The site on this target, a predicted acetyltransferase from Chloroflexota, posed a problem of mixed chemistry. Aromatic and aliphatic side chains lay among acidic and basic ones, so a binder had to cover greasy surface without burying a charge that lacked a partner. The structures and binding outcomes here all came from computation, not measurement.

Target sequence: MSTAFILIPAQTDDAPFLLAVYASTRADELALVDWSAEQKQAFTSMQFDAQSRHYAAYYPEAEYFIIQQGGARIGRLIVERKPKTLLLMDIALLPEYRCQGTGTAILRDLMNEACQTHKTVVLHVESFNPARRLYERLGFRAVSENGIYLEMEWRSEEDRDER

Starting minibinder, 66 residues: NEIREILKEILKKIAEVLPDEFAEFLLERFDEQMEKSGDDDDGFEDLINLLKLFIRFVERLLFGPN

The binder met the target through its second and third helices and its C-terminal tail. Every mutation below was made in the binder and judged against the parent sequence, the best design up to that point.

## Trial 1

F57K, L61S and N66Q together sent computed binding far down, and the mutations were dropped. No reliable complex emerged. Binder F57 had rested against target Q47 and A50, with binder L61 at the fringe nearby. Making both polar probably cost nonpolar burial, although their effects could not be separated from the tail mutation.

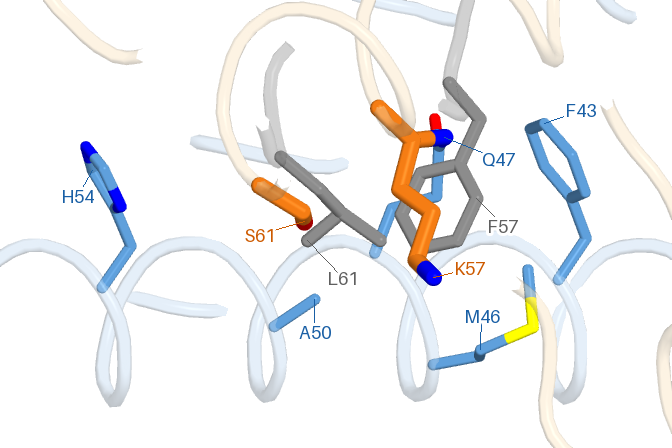
F57K and L61S near target M46, Q47, A50 and H54, with old side chains gray, new ones orange and target residues blue. Only one of the repeated predictions is pictured each time, with dashes for its possible hydrogen bonds; only those that persist from model to model count as bonds in the text.

## Trial 2

E32M, N49Q and F54Y were predicted to be strongly deleterious, and left the binder's placement uncertain. In the parent sequence, E32 hydrogen-bonded to target Q39, N49 to the backbone of target L32, and F54 lay against target W35 and F43. A tyrosine hydroxyl may have suited that aromatic patch poorly, but the hydrogen bonds were at stake too.

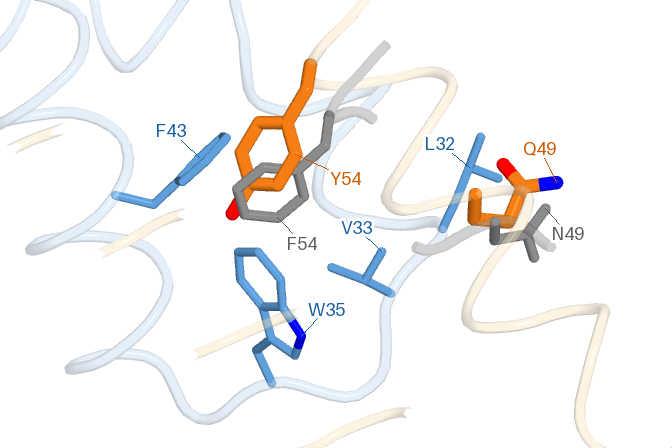
N49Q and F54Y beside target L32, V33, W35 and F43.

## Trial 3

With R29E, F54Y and R60K, computed binding fell steeply and no dependable pose was found. Besides repeating the tyrosine, this variant put an acid beside target W35. It also replaced binder R60, which had formed salt bridges with target E29 and E126. Lysine kept the charge but lacked arginine's broad hydrogen-bonding head.

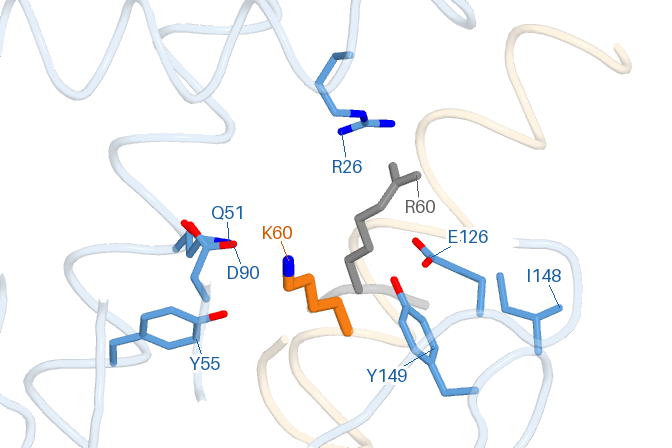
R60K among target R26, E126, I148 and Y149.

## Trial 4

R29L, P65Q and N66Q were predicted to be neutral, so the parent sequence stayed. The tail glutamines made new hydrogen bonds with target H124 and M89, and binder L29 kept contact with target W35 while losing Q39. Elsewhere, binder K36 lost its salt bridge to target D34. Gains and losses may have cancelled.

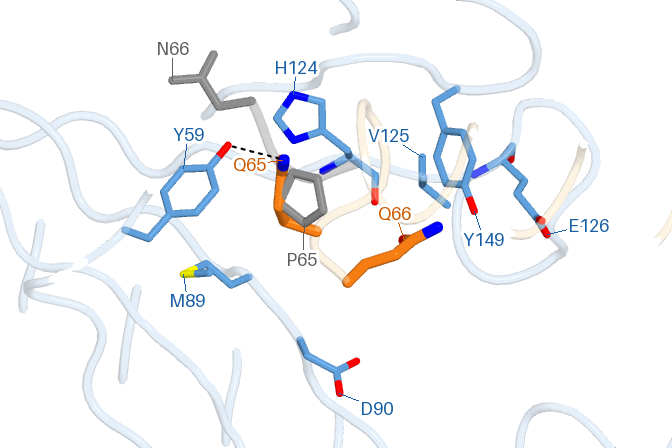
P65Q and N66Q near target Y59, M89 and H124.

## Trial 5

The combination of F25H, R29F and R60L drove computed binding sharply down, with no trustworthy complex to inspect. Binder F25 had covered target W35, Q39, F43 and M46, a largely nonpolar surface likely to suit histidine less well. Leucine at binder position 60 could not supply the arginine's salt bridges.

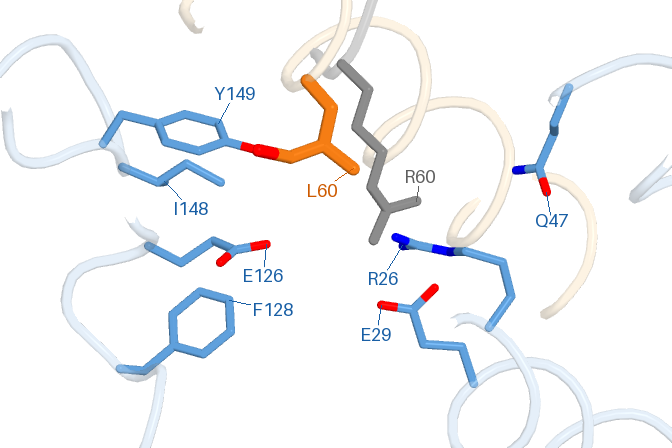
R60L near target R26, E29, E126 and Y149.

## Trial 6

F22Y and P65M raised computed binding, and both entered the parent sequence. Binder Y22 retained the ring's contacts with target M46 and A50 and added a hydrogen bond to D49, apparently suiting a boundary between nonpolar and charged surface. Binder M65 stayed against target Y55 and Y59 and reached L87, while binder E21 gained a salt bridge to target R53.

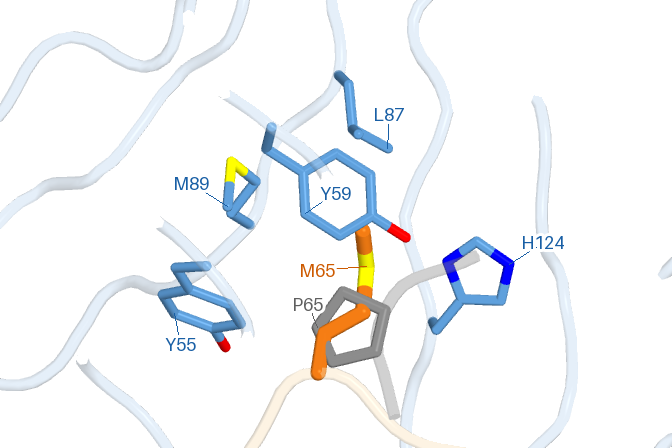
P65M beside target Y55, Y59 and L87.

## Trial 7

Y22F with F63Y was predicted to be deleterious and was not kept. The reversion removed the hydrogen bond to target D49, and the salt bridge from binder E21 to target R53 also disappeared. Binder Y63 extended its contacts from target N146 to G147 and Y149, without rescuing the variant. This supported a role for the Y22 hydroxyl but did not isolate it.

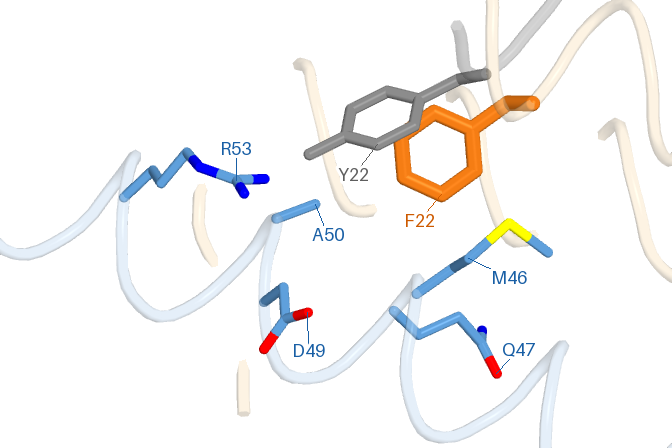
Y22F near target M46, D49, A50 and R53.

## Trial 8

After K8R and F63A, computed binding went up, and the pair was carried forward. Binder position 8, in the first helix, made no lasting target contact with either side chain. Binder F63 had leaned on target N146, whereas alanine hydrogen-bonded to it through the backbone and touched Y149. The smaller residue may have let the helix end settle closer, even as binder M65 left target Y55 and Y59.

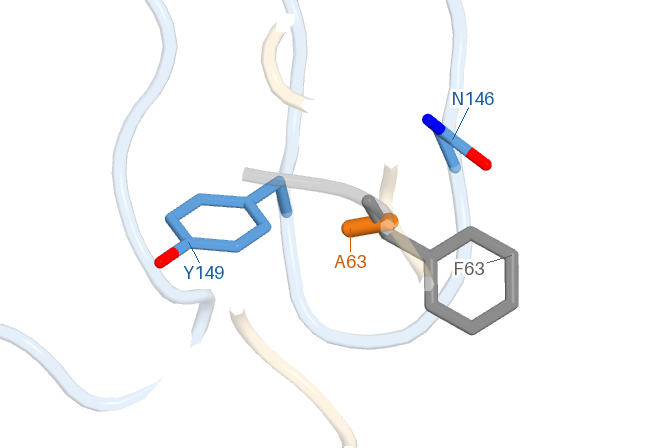
F63A beside target N146 and Y149.

## Trial 9

R29L and E32D lowered computed binding, leaving the parent sequence in place. Binder L29 reached target Q39 and F43 as well as W35, while D32, like the glutamate before it, only grazed target Q39. Binder K36 lost its salt bridge to target D34, and binder N49 its hydrogen bond to the target L32 backbone. Those losses may have outweighed the added packing.

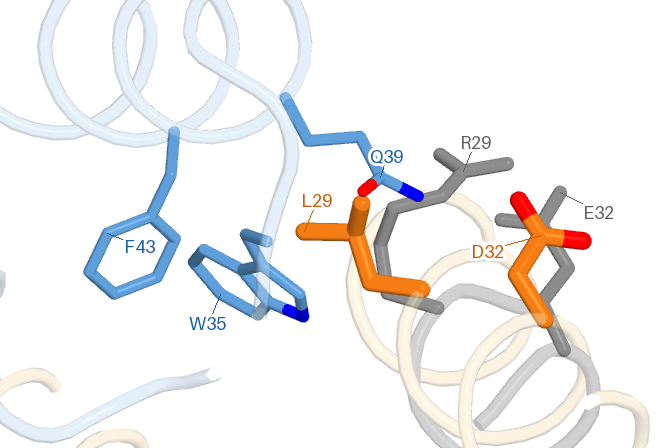
R29L and E32D near target W35, Q39 and F43.

## Trial 10

F25L, R29L and L50V were predicted to be beneficial, and all joined the parent sequence. Binder L25 kept target A42 and M46 but gave up F43, which binder L29 now touched along with W35 and Q39. Binder V50 added target V33 to its W35 contact, and binder E32 regained its hydrogen bond to target Q39.

R29L had already appeared in a neutral variant and a deleterious one, so its value seemed to depend on its neighbors. Smaller residues at binder positions 25 and 50 may have let the helices fit more snugly.

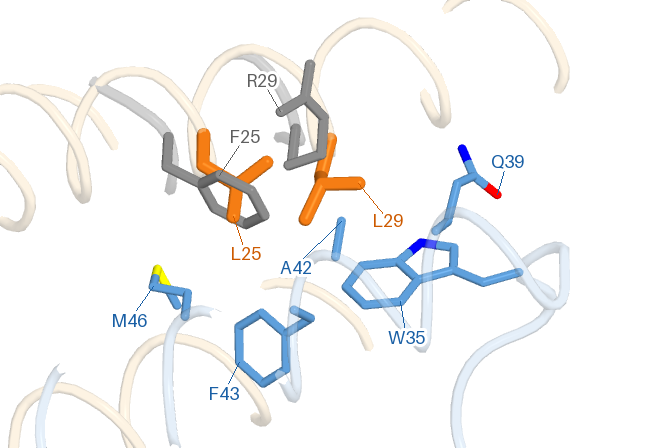
F25L and R29L against target W35, Q39, A42, F43 and M46.

## Trial 11

D31E and G64M left computed binding essentially unchanged and were not retained. Neither acid at binder position 31 engaged the target steadily. Binder M64 preserved the glycine's backbone hydrogen bond to target H54 and added side-chain contact with Q51 and H54, which brought no evident reward.

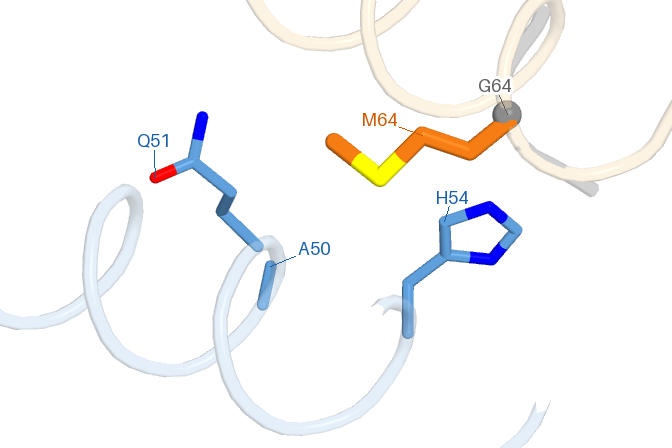
G64M near target A50, Q51 and H54.

## Trial 12

For Y22T, L25V and K36Y, computed binding dropped a long way. Binder T22 hardly reached target M46 and A50, and the tyrosine's hydrogen bonds were gone. Binder V25 lost target A42, and binder Y36 failed to replace the lysine's hydrogen bond to the target D34 backbone. The second helix thus seemed to loosen along its length.

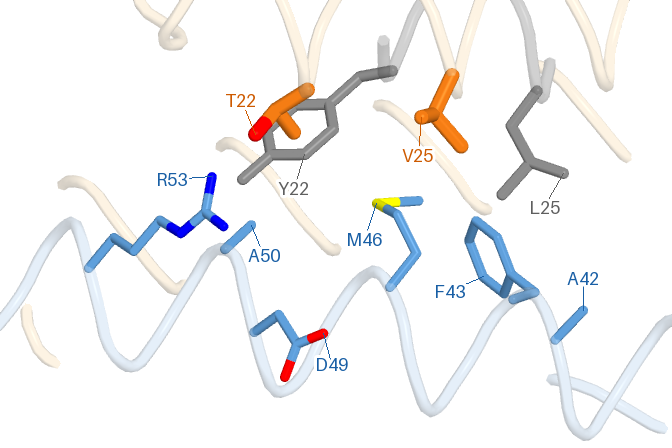
Y22T and L25V facing target A42, M46, D49 and A50.

## Trial 13

L25I and E59K were predicted to be neutral, and the parent sequence was kept. Binder I25 held target M46 but not A42, while binder R56 gained a salt bridge to target E29. Binder position 59 touched target I148 with either charge, suggesting that its aliphatic stem made the contact.

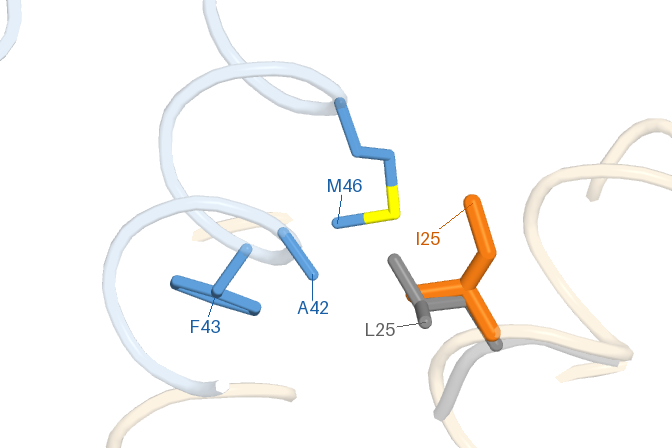
L25I beside target A42, F43 and M46.

## Trial 14

L25H, F54V and A63I were predicted to be highly deleterious. Binder V54 no longer held target W35 or F43, and binder H25 kept only target M46. Binder I63 added contact with target N146, but that probably counted for little beside the loss of a ring from the aromatic patch.

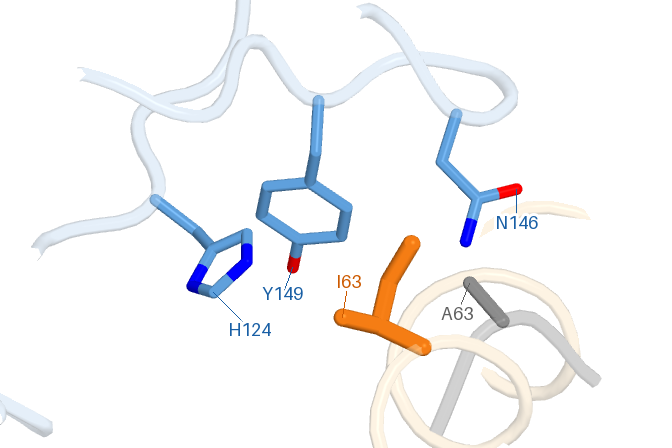
A63I near target H124, N146 and Y149.

## Trial 15

With V50K, F54Y and R60E, computed binding went far down, and the complex could not be modelled with confidence. The lysine replaced a valine that had nestled against target V33 and W35, and the glutamate replaced the partner of the target acids E29 and E126. Charge burial and repulsion were both plausible, on top of the recurring F54Y.

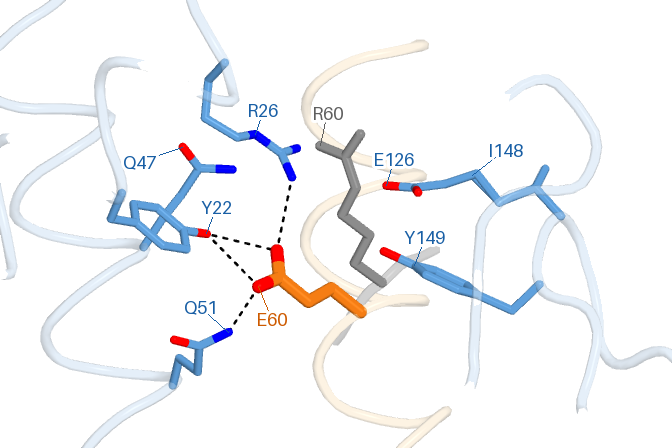
R60E near target R26, E126 and Y149.

## Trial 16

L25M and R60W reduced computed binding and were set aside. Binder M25 kept the leucine's contacts with target A42 and M46. Binder W60 lay against target A50, Q51 and Y149, but the salt bridges to E29 and E126 were lost, making it the likelier cause. The arginine's acid partners apparently outweighed its closeness to the positive target R26.

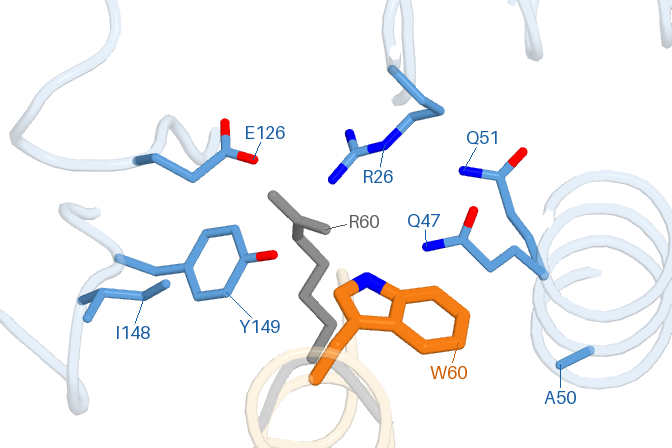
R60W among target R26, A50, Q51, E126 and Y149.

## Trial 17

L25F together with L26Y brought a large fall in computed binding. Binder F25 regained target F43, but binder Y26 lost the leucine's contact with target M46. Binder L29 also left target F43, and binder Y22 lost its hydrogen bonds. Adjacent rings may have crowded the second helix out of position.

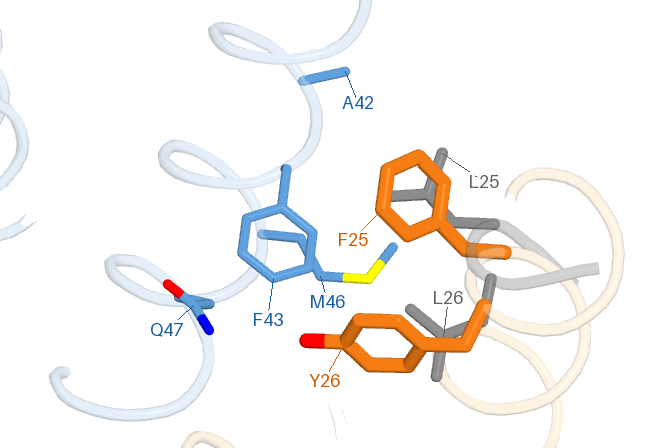
L25F and L26Y against target A42, F43 and M46.

## Trial 18

V50I, F54D and M65V were predicted to be severely deleterious, and no convincing pose resulted. The isoleucine was a conservative change, and binder M65 had only brushed target H54 and Y58. The likeliest problem was aspartate, which put a charge where binder F54 had met target W35 and F43.

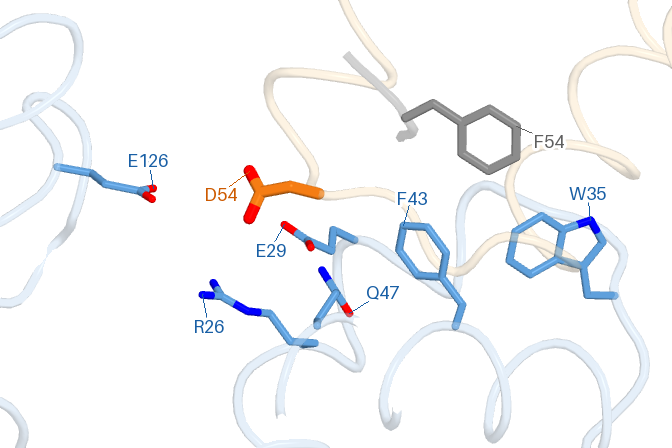
F54D near target W35 and F43, with the variant laid onto the earlier design's pose.

## Trial 19

Computed binding went down with E21A, Q33N and M65V, so they were not adopted. Binder A21 lost the glutamate's salt bridge to target R53, while binder N33 preserved a hydrogen bond to target W35. Binder V65 found target H124 and Y149. The missing salt bridge was the simplest explanation, though it was not tested alone.

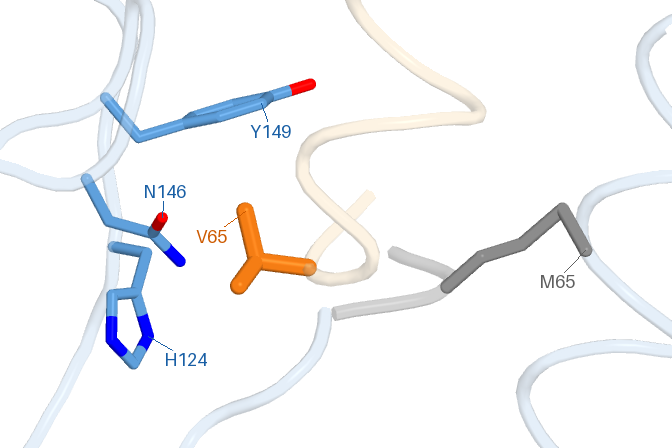
M65V near target H124, N146 and Y149, with the old binder laid onto the new pose.

## What the predictions favored

The best design came from trial 10 and carried K8R, F22Y, F25L, R29L, L50V, F63A and P65M. Its interface was modelled with confidence, and its computed binding was far above that of the start.

Final sequence: NEIREILREILKKIAEVLPDEYAELLLELFDEQMEKSGDDDDGFEDLINVLKLFIRFVERLLAGMN

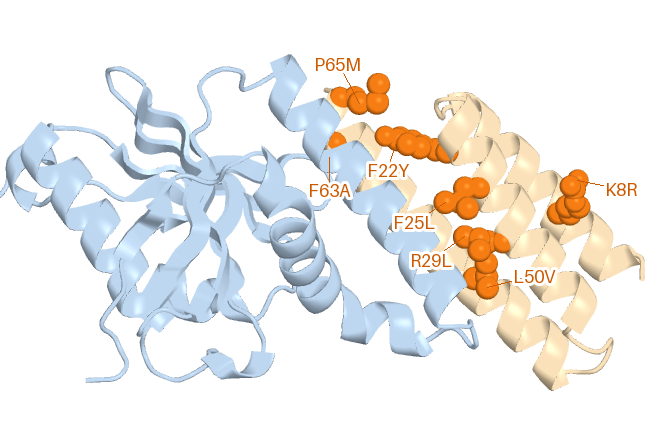
The whole final complex, with the target pale blue, the binder pale orange and side chains that differ from the start as orange spheres.

The predictions favored a closely fitted nonpolar core over target V33, W35, F43 and M46, made of binder leucines at 25, 26, 29 and 53, valine at 50, and phenylalanines at 54 and 57. Around it they favored matched polar groups: binder Y22 for target D49, binder E21 for target R53, and binder R60 for target E29 and E126. Binder E32, Q33 and K36 added hydrogen bonds along the rim, and alanine suited binder position 63.

Every variant that replaced binder F54 or R60 had lower computed binding, although each carried other mutations too. The predictions also disfavored charges or histidine in the core, paired rings at binder positions 25 and 26, and giving up the polar anchors of the second helix for extra contact elsewhere.